# Reading mutations in a nanobody against bacterial Hsp90

The target is the bacterial heat-shock protein Hsp90.

Target sequence: MKEITQIVQEMISAHSCYQGLKDAGQAYLDSIGTDMEKQAAKKLIEVTEDSVQSIDEVLEFFQSERGKQVFGEETAANLTKQAKEVKAKDGKYCFCPACTAGVELLKRKAEIL

Starting nanobody, numbered sequentially: EVQLVESGGGLVQPGGSLRLSCAASGRTISYYIMAWYRQAPGKGRELVAGIRGRINTKYADSVKGRFTISRDNAKNTLYLQMNSLRPEDTAVYYCAAGLMNPGYDFGVDAEDFDYWGQGTLVTVSS

Folding the sequences together gives this model.
């Protein structure tokens, strides 16, 4: 079982991690052992909940013209297939590294709140 | 596809306040980055504010501290609260929605927005 600080580090180090979430995660890590730790943890969880993308959201992007421009048609089609497979298994969330770590953090949020 | 209809524009005195609404239909706005843009007479369209999710916002420097973007996903509506209005805020204000690029910072360039409303006029004049 990973330490929760390692999960946070993996989330914010992911190439796919949005900058606002990187900032919140770093602020939490910097706050450990200080009076601000609980406040920073609450903020991190709030930002993480707001940042983790749903599987439906990313599926729509992969199928869009912009998704094809960003990834190329072949890669966008492969990502679409992967997203549909996740959805078919009743998966709710994006499978990118940042979202994977973010979902794990949210499952364990009681450990830092 | 989503359709966007702005409302709440009008004539207001400098220093006044106005709240713009953007009603969305067709799809829930929860899947989109939403933004307000404005276009003053004789000028190009410029970002006013953008929002991803409930709390992740960006503002043009010229409106920081005066304008607040927010959204109500249950009502499928985007809002812009405009306080301390100035004559230079006079413009047609547009609501915009765009699909998010997975896992990256949300963009607020006009090309990132796929759907646009028809606009609502705000005039700030004595």
């Amino acid at each position: 079982m990973k330490e929760i600080t390692q999960i946070v580090q993996e989330m914010i180090s992911a190439h796919s991690c949005y900058q606002g979430l990187k900032d919140a995660g770093q602020a939490y890590l910097d706050s450990i052992g200080t009076d601000m730790e609980k406040q920073a943890a609450k903020k991190l969880i709030e930002v993480t909940e707001d940042s983790v993308q749903s599987i439906d959201e990313v599926l729509e992007f992969f199928q869009s013209e912009r998704g094809k421009q960003v990834f190329g048609e072949e890669t966008a089609a492969n990502l679409t297939k992967q997203a549909k497979e996740v959805k078919a298994k009743d998966g709710k969330y994006c499978f990118c590294p940042a979202c994977t770590a973010g979902v794990e953090l949210l499952k364990r949020k009681a450990e830092i709140l | 596809e989503v359709q966007l209809v702005e409302s709440g524009g009008g004539l207001v005195q400098p220093g006044g306040s106005l709240r713009l609404s953007c009603a969305a239909s067709g799809r829930t706005i929860s899947y989109y980055i939403m933004a307000w843009y404005r276009q003053a007479p004789g000028k190009g369209r410029e970002l006013v504010a953008g929002i991803r999710g409930r709390i992740n916002t960006k503002y043009a420097d010229s409106v920081k501290g005066r304008f607040t973007i927010s959204r109500d996903n249950a009502k499928n509506t985007l809002y812009l609260q405009m306080n301390s209005l100035r004559p230079e805020d006079t413009a047609v204000y547009y609501c915009a929605a765009g699909l998010m690029n997975p896992g990256y910072d949300f963009g607020v360039d006009a090309e990132d927005f796929d759907y646009w409303g028809q606009g609502t006029l705000v005039t700030v004049s004595s």

All structures and binding effects described here come from computation rather than measurement.

## Round 1: lysine in place of Met100

What does a positive charge do at this position in the binder's CDR3 loop?

Prediction: The mutation is predicted to be beneficial. Methionine only grazes target Gln53, Glu57 and Phe61, whereas lysine forms a salt bridge with Glu57, the likely source of the gain. This variant becomes the parent, the design on which further mutations are made.

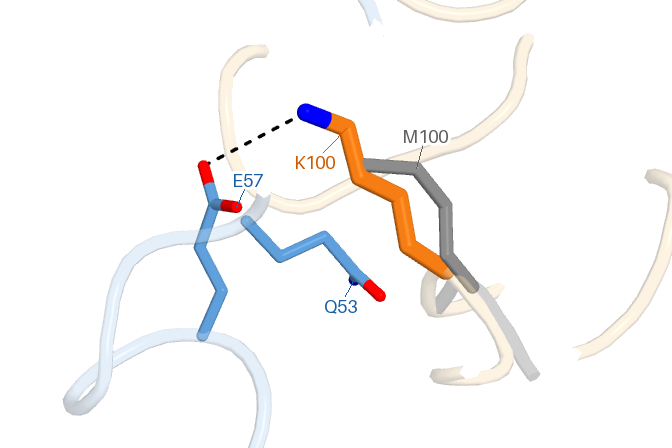
Lysine (orange) in place of Met100 (gray), with target Gln53 and Glu57 in blue. Each close-up shows one of several predicted models, with close polar atoms joined by dashes; the discussion ignores those that don't recur across predictions.

## Round 2: proline in place of Ile55

How does CDR2 respond to a rigid ring here?

Prediction: Predicted affinity is much lower, and the parent stays. Isoleucine rests against target Glu46, Val47 and Asp50 and makes a backbone hydrogen bond to Asp50. Proline, which has no backbone NH to donate, keeps only the Val47 contact. Binder Lys100 also loses its salt bridge, which may add to the cost.

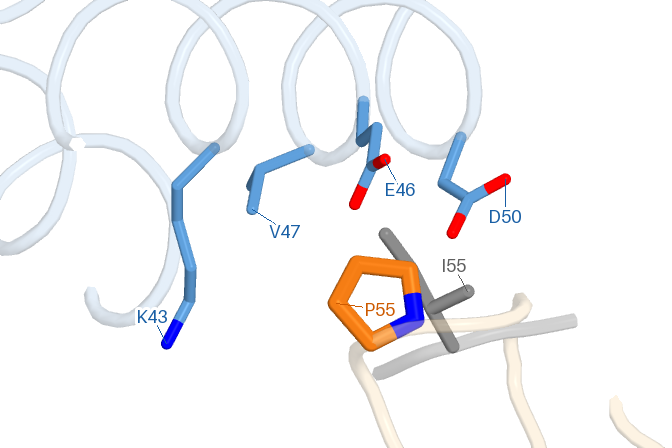
Proline in place of Ile55, with target Lys43, Glu46, Val47 and Asp50.

## Round 3: proline in place of Arg54

What happens with the same ring one position earlier?

Prediction: This mutation is predicted to be damaging and is dropped. Proline touches target Asp50, but binder positions 54 and 55 both lose their backbone hydrogen bonds to it. That carboxylate appears to need free NH groups along this stretch.

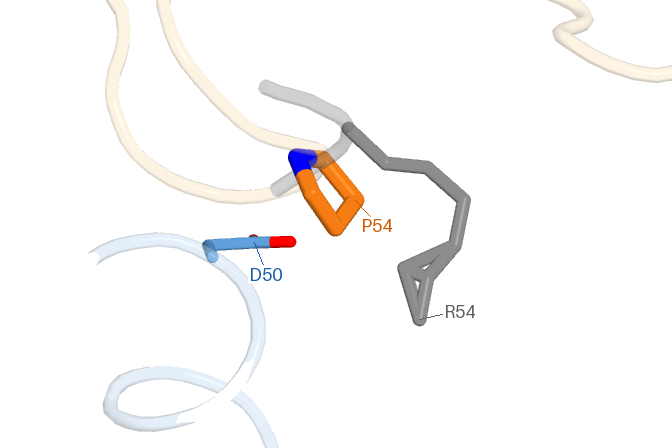
Proline in place of Arg54, with target Asp50.

## Round 4: arginine in place of Lys100

Does it matter which positive side chain occupies this CDR3 position?

Prediction: Predicted affinity is lower with arginine, so lysine stays. Both form the salt bridge with target Glu57. Binder Arg52 loses a hydrogen bond to target Gln53, but other contacts appear, leaving no clear explanation for the decline.

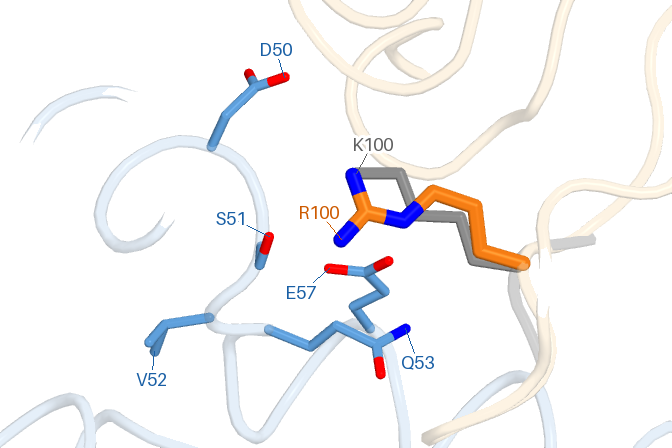
Arginine in place of Lys100, with target Asp50, Gln53 and Glu57.

## Round 5: alanine in place of Arg52

What follows from trimming this CDR2 side chain to a methyl group?

Prediction: The mutation is predicted to be deleterious and is not kept. Arginine hydrogen-bonds to target Gln53 and to the backbone of target Ser51. Alanine merely brushes target Asp50, and probably lacks the reach and polar groups this position needs.

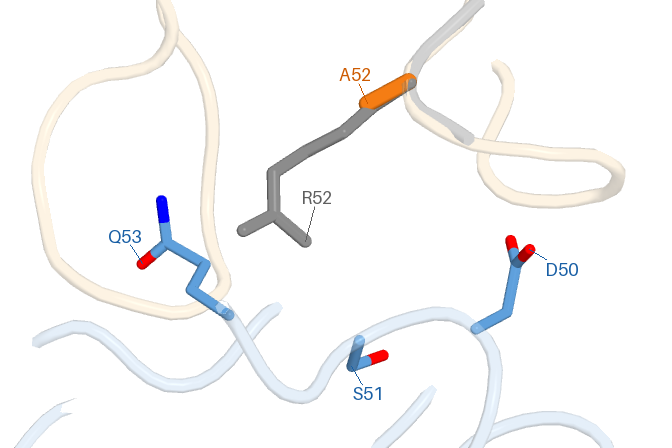
Alanine in place of Arg52, with target Asp50, Ser51 and Gln53.

## Round 6: isoleucine in place of Phe106

How does a branched side chain compare with an aromatic ring here in CDR3?

Prediction: The exchange is predicted to be neutral, and the parent is unchanged. Neither residue holds a lasting contact with the target in this comparison, which may be why shape matters little.

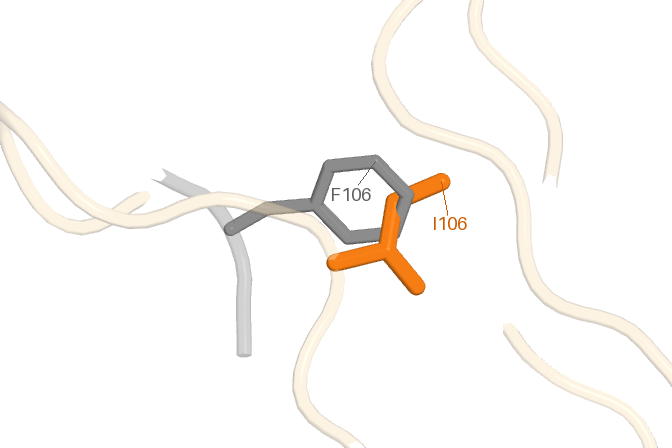
Isoleucine in place of Phe106, with no target residue near enough to show.

## Round 7: phenylalanine in place of Lys100

What if this CDR3 position is aromatic instead of charged?

Prediction: The mutation is predicted to be strongly damaging, so lysine remains. Phenylalanine leans on target Gln53 but cannot form the salt bridge with Glu57, and binder Pro102 loses touch with target Phe62. Charge seems important here, although the arginine variant suggests that side-chain shape counts too.

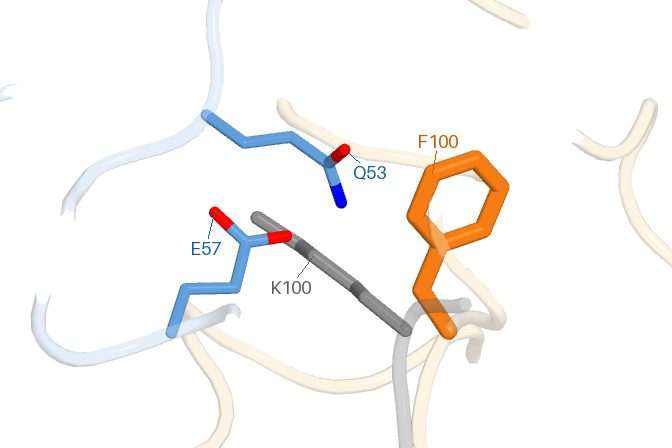
Phenylalanine in place of Lys100, with target Gln53 and Glu57.

## Round 8: arginine in place of Tyr31, proline in place of Asn101

What do a new charge in CDR1 and a proline in CDR3 do together?

Prediction: Predicted affinity is much higher, and both mutations enter the parent. Tyrosine lies against target Glu57 and Glu60, whereas arginine forms a salt bridge with Glu60. Proline keeps asparagine's contact with target Phe61 and adds a backbone hydrogen bond to target Gln53. Charge pairing and a stiffer loop could both help, but their shares cannot be separated.

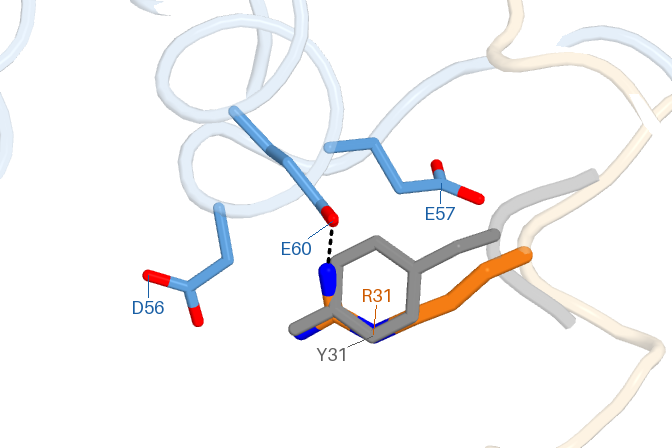
Arginine in place of Tyr31, with target Asp56, Glu57 and Glu60.

## Round 9: glutamate in place of Pro101, aspartate in place of Glu111

How does CDR3 fare with one acid added and another shortened?

Prediction: The pair is predicted to be deleterious and is set aside. Glutamate at 101 touches target Phe61 and Val70 but lacks proline's backbone bond to target Gln53. Either acid at 111 only skims target Arg66. The contacts change more at 101, though neither mutation is tested alone.

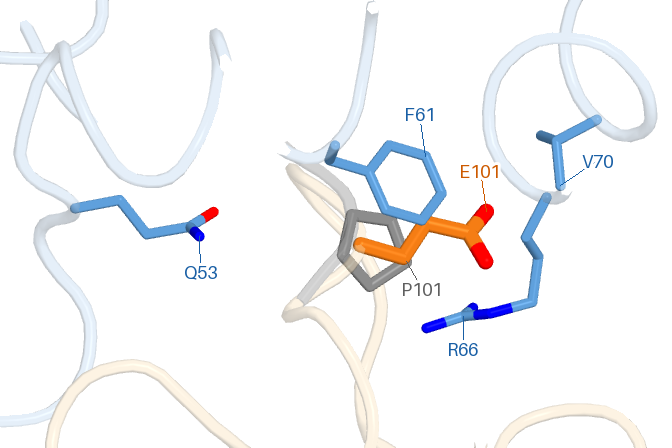
Glutamate in place of Pro101, with target Gln53, Phe61, Arg66 and Val70.

## Round 10: valine in place of Pro102

What comes of trading one small nonpolar CDR3 residue for another?

Prediction: Predicted affinity is far lower, and proline stays. Proline nestles against target Phe61, Phe62 and Phe71, while valine reaches target Val58 instead of Phe71. Binder Arg52 and Asn56 also lose hydrogen bonds. The ring may both fit the aromatic patch and hold the loop in shape.

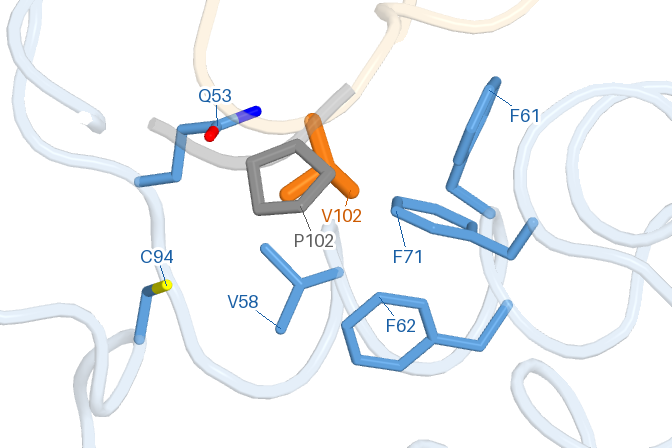
Valine in place of Pro102, with target Val58, Phe61, Phe62 and Phe71.

## Round 11: isoleucine in place of Arg27

How does a hydrophobic residue perform at this CDR1 position?

Prediction: It is predicted to be highly deleterious, so the parent keeps arginine. The salt bridge with target Glu60 disappears, and isoleucine finds no stable partner. Binder Gly103 also loses its backbone bond to target Cys17. Binder Arg31 alone is apparently not enough opposite Glu60.

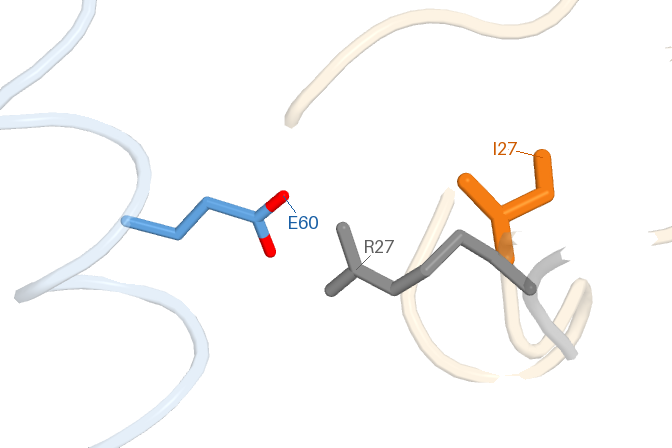
Isoleucine in place of Arg27, with target Glu60.

## Round 12: tyrosine in place of Arg54, serine in place of Asn56

What happens when these CDR2 side chains change at once?

Prediction: The pair is predicted to be tolerated, with no gain to carry forward. Tyrosine preserves the backbone bond to target Asp50. Serine still touches and hydrogen-bonds to target Tyr18, though it lacks asparagine's bond to Asp50. Together with round 3, this suggests that position 54 contributes mainly through its backbone.

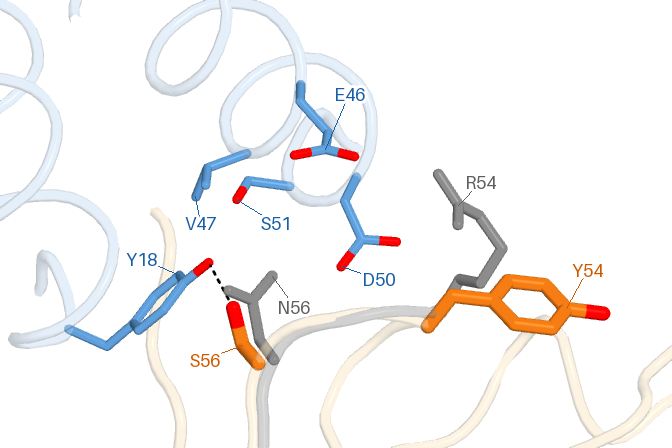
Tyrosine in place of Arg54 and serine in place of Asn56, with target Tyr18, Glu46 and Asp50.

## Round 13: tyrosine in place of Asp105

What is the effect of exchanging this CDR3 acid for an aromatic residue?

Prediction: The mutation is predicted to be advantageous and joins the parent. Both residues rest on target Ser16, so that contact does not explain the gain. Nearby, binder Gly103 and Tyr104 acquire backbone hydrogen bonds to target Gln53, while binder Leu99 leaves target Phe61. Tyrosine may help indirectly, by changing how the loop sits.

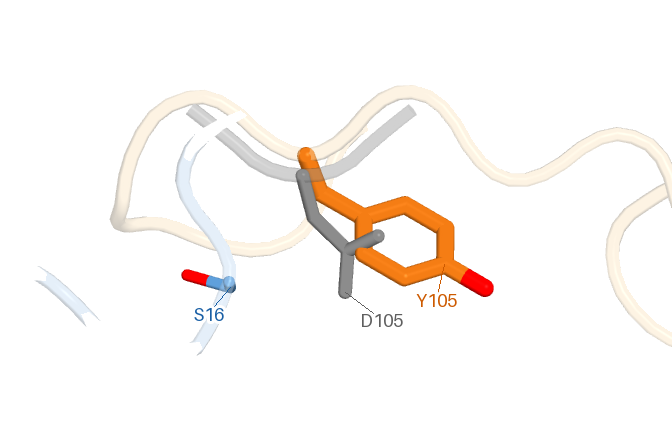
Tyrosine in place of Asp105, with target Ser16.

## Round 14: leucine in place of Ile55

Does moving the branch of this CDR2 side chain matter?

Prediction: Predicted affinity is about the same, and isoleucine stays. Leucine likewise lies against target Glu46, Val47 and Asp50 and keeps the backbone bond to Asp50. Unlike proline, it offers both aliphatic bulk and a free NH, which seem to be what counts.

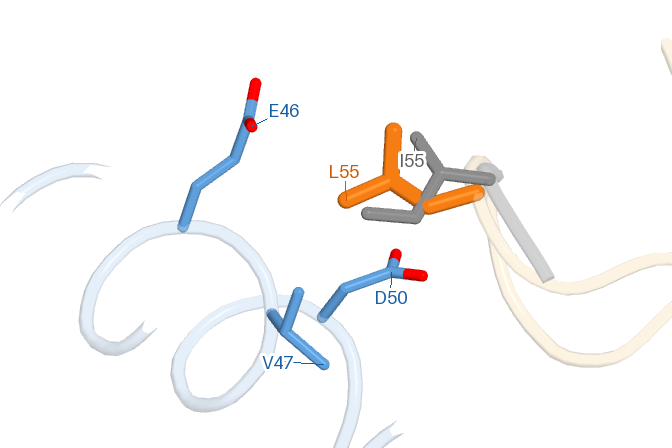
Leucine in place of Ile55, with target Glu46, Val47 and Asp50.

## Round 15: asparagine in place of Pro101, valine in place of Tyr104

How does CDR3 respond to its original residue at 101 and a smaller one at 104?

Prediction: The combination is predicted to be severely damaging and is discarded. Tyrosine fits among target Met11, Cys17, Tyr18, Leu21, Ser51, Ala98 and Cys99, hydrogen-bonding to the backbone of Ala98. Valine retains the main-chain bonds but loses that one, and touches only Tyr18, Ser51 and Ala98 of this group.

Asparagine keeps proline's contacts and adds a hydrogen bond to target Arg66. An underfilled pocket is a plausible cause, but a looser loop could contribute, and this round cannot tell them apart.

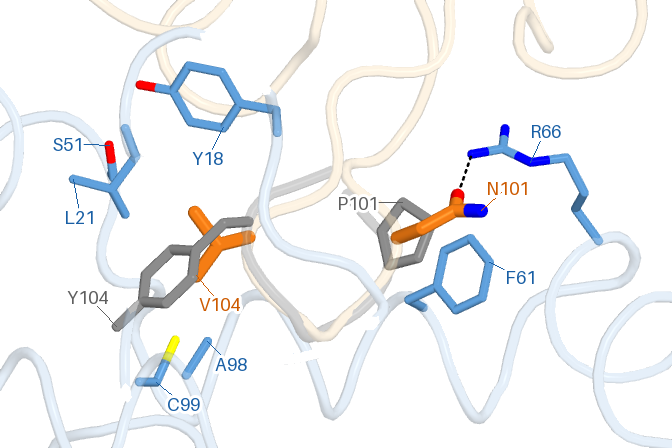
Valine in place of Tyr104 and asparagine in place of Pro101, with target Tyr18, Leu21, Phe61, Arg66 and Ala98.

## Round 16: histidine in place of Tyr32

What does a smaller aromatic ring do here in CDR1?

Prediction: With histidine, predicted affinity is much lower, so tyrosine stays. Tyrosine only brushes target Glu60 and histidine makes no persistent contact, a difference too small to explain the result. Binder Gly103 and Tyr104 each lose a backbone bond to the target, hinting that Tyr32 supports CDR3.

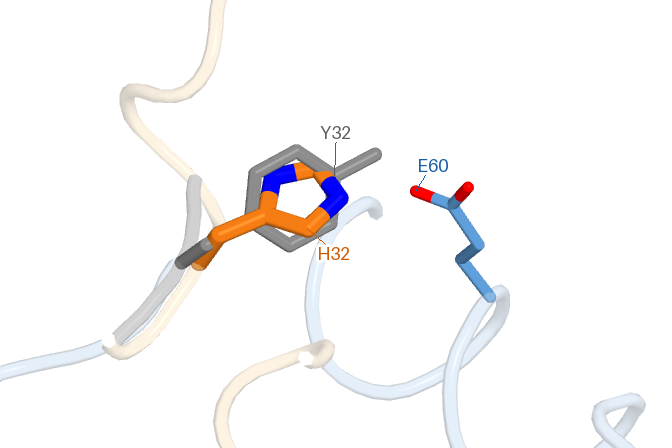
Histidine in place of Tyr32, with target Glu60.

## Round 17: lysine in place of Arg27

Does it matter which positive side chain occupies this CDR1 position?

Prediction: The mutation is predicted to be neutral, leaving the parent as it is. Lysine maintains the salt bridge with target Glu60, and the contacts gained elsewhere bring no clear benefit. Set beside the isoleucine variant, this points to charge as the main requirement.

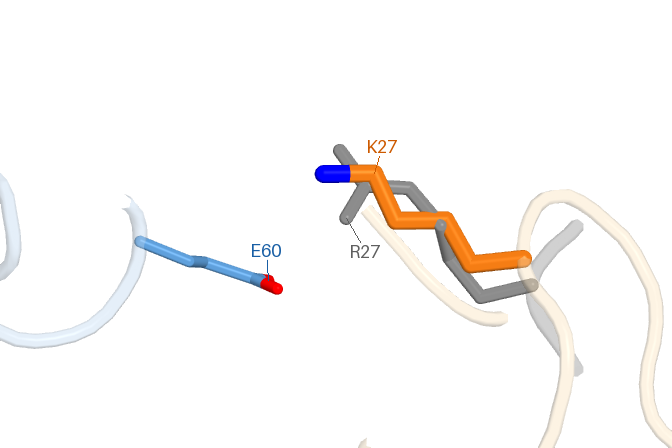
Lysine in place of Arg27, with target Glu60.

## Round 18: asparagine in place of Arg31, threonine in place of Pro101

How do uncharged polar residues fare at these CDR1 and CDR3 positions?

Prediction: Together they are predicted to be deleterious, and neither is kept. Asparagine replaces the salt bridge with hydrogen bonds to target Glu60 and the backbone of target Glu57. Threonine still touches target Phe61 but loses the backbone bond to target Gln53, and binder Pro102 parts from target Phe71. Either mutation, or both, could be responsible.

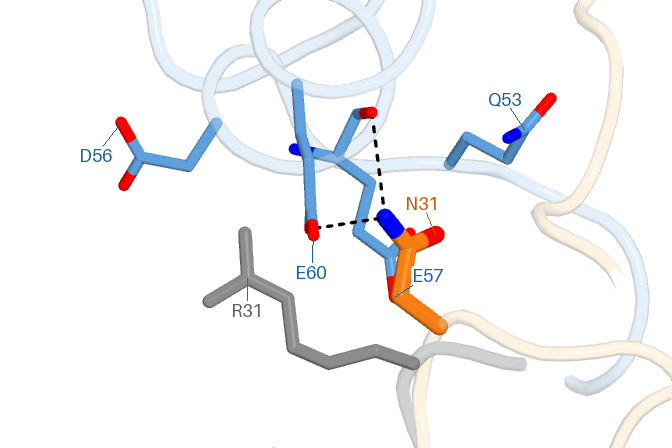
Asparagine in place of Arg31, with target Gln53, Asp56, Glu57 and Glu60.

## The resulting nanobody

The best design overall is the parent from round 13, carrying Arg31, Lys100, Pro101 and Tyr105. Its predicted affinity is much higher than that of the starting nanobody, and its interface is modelled with confidence.

Final sequence: EVQLVESGGGLVQPGGSLRLSCAASGRTISRYIMAWYRQAPGKGRELVAGIRGRINTKYADSVKGRFTISRDNAKNTLYLQMNSLRPEDTAVYYCAAGLKPPGYYFGVDAEDFDYWGQGTLVTVSS

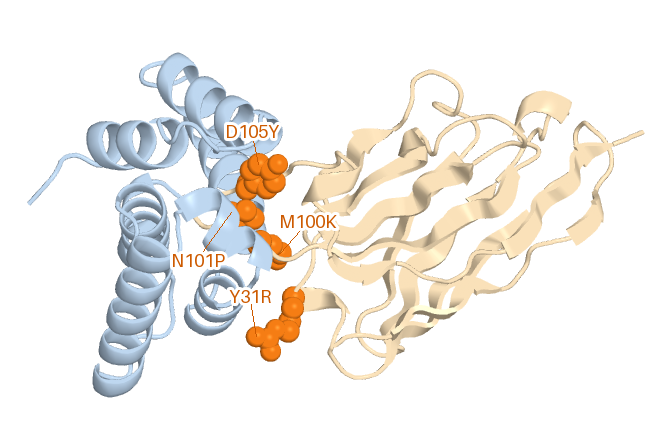
The whole final complex, with the target pale blue, the binder pale orange and the side chains that differ from the start as orange spheres.

## What this target wants from a binder

The predictions favor positive charge opposite the target's acidic helix. Arginine or lysine at binder position 27 pairs with target Glu60, and lysine in particular at 100 pairs with target Glu57. Binder Arg31 and Pro101 are favored together, though neither is tested alone.

In CDR3, they favor proline at 102 against the target's phenylalanine patch and tyrosine over aspartate at 105. Tyrosine at 104 fills the pocket around target Leu21 and Ala98, although the evidence for its importance comes from a double mutation. In CDR2, they favor arginine at 52, isoleucine or leucine at 55, and free backbone NH groups at 54 and 55 for target Asp50.

The changes to avoid in the binder, by these predictions, are proline at 54 or 55, loss of charge at 27 or 100, alanine at 52 and valine at 102. Sparse contact is also no guarantee of freedom: isoleucine in place of Phe106 is predicted to be tolerated, yet histidine in place of Tyr32 is predicted to be strongly damaging.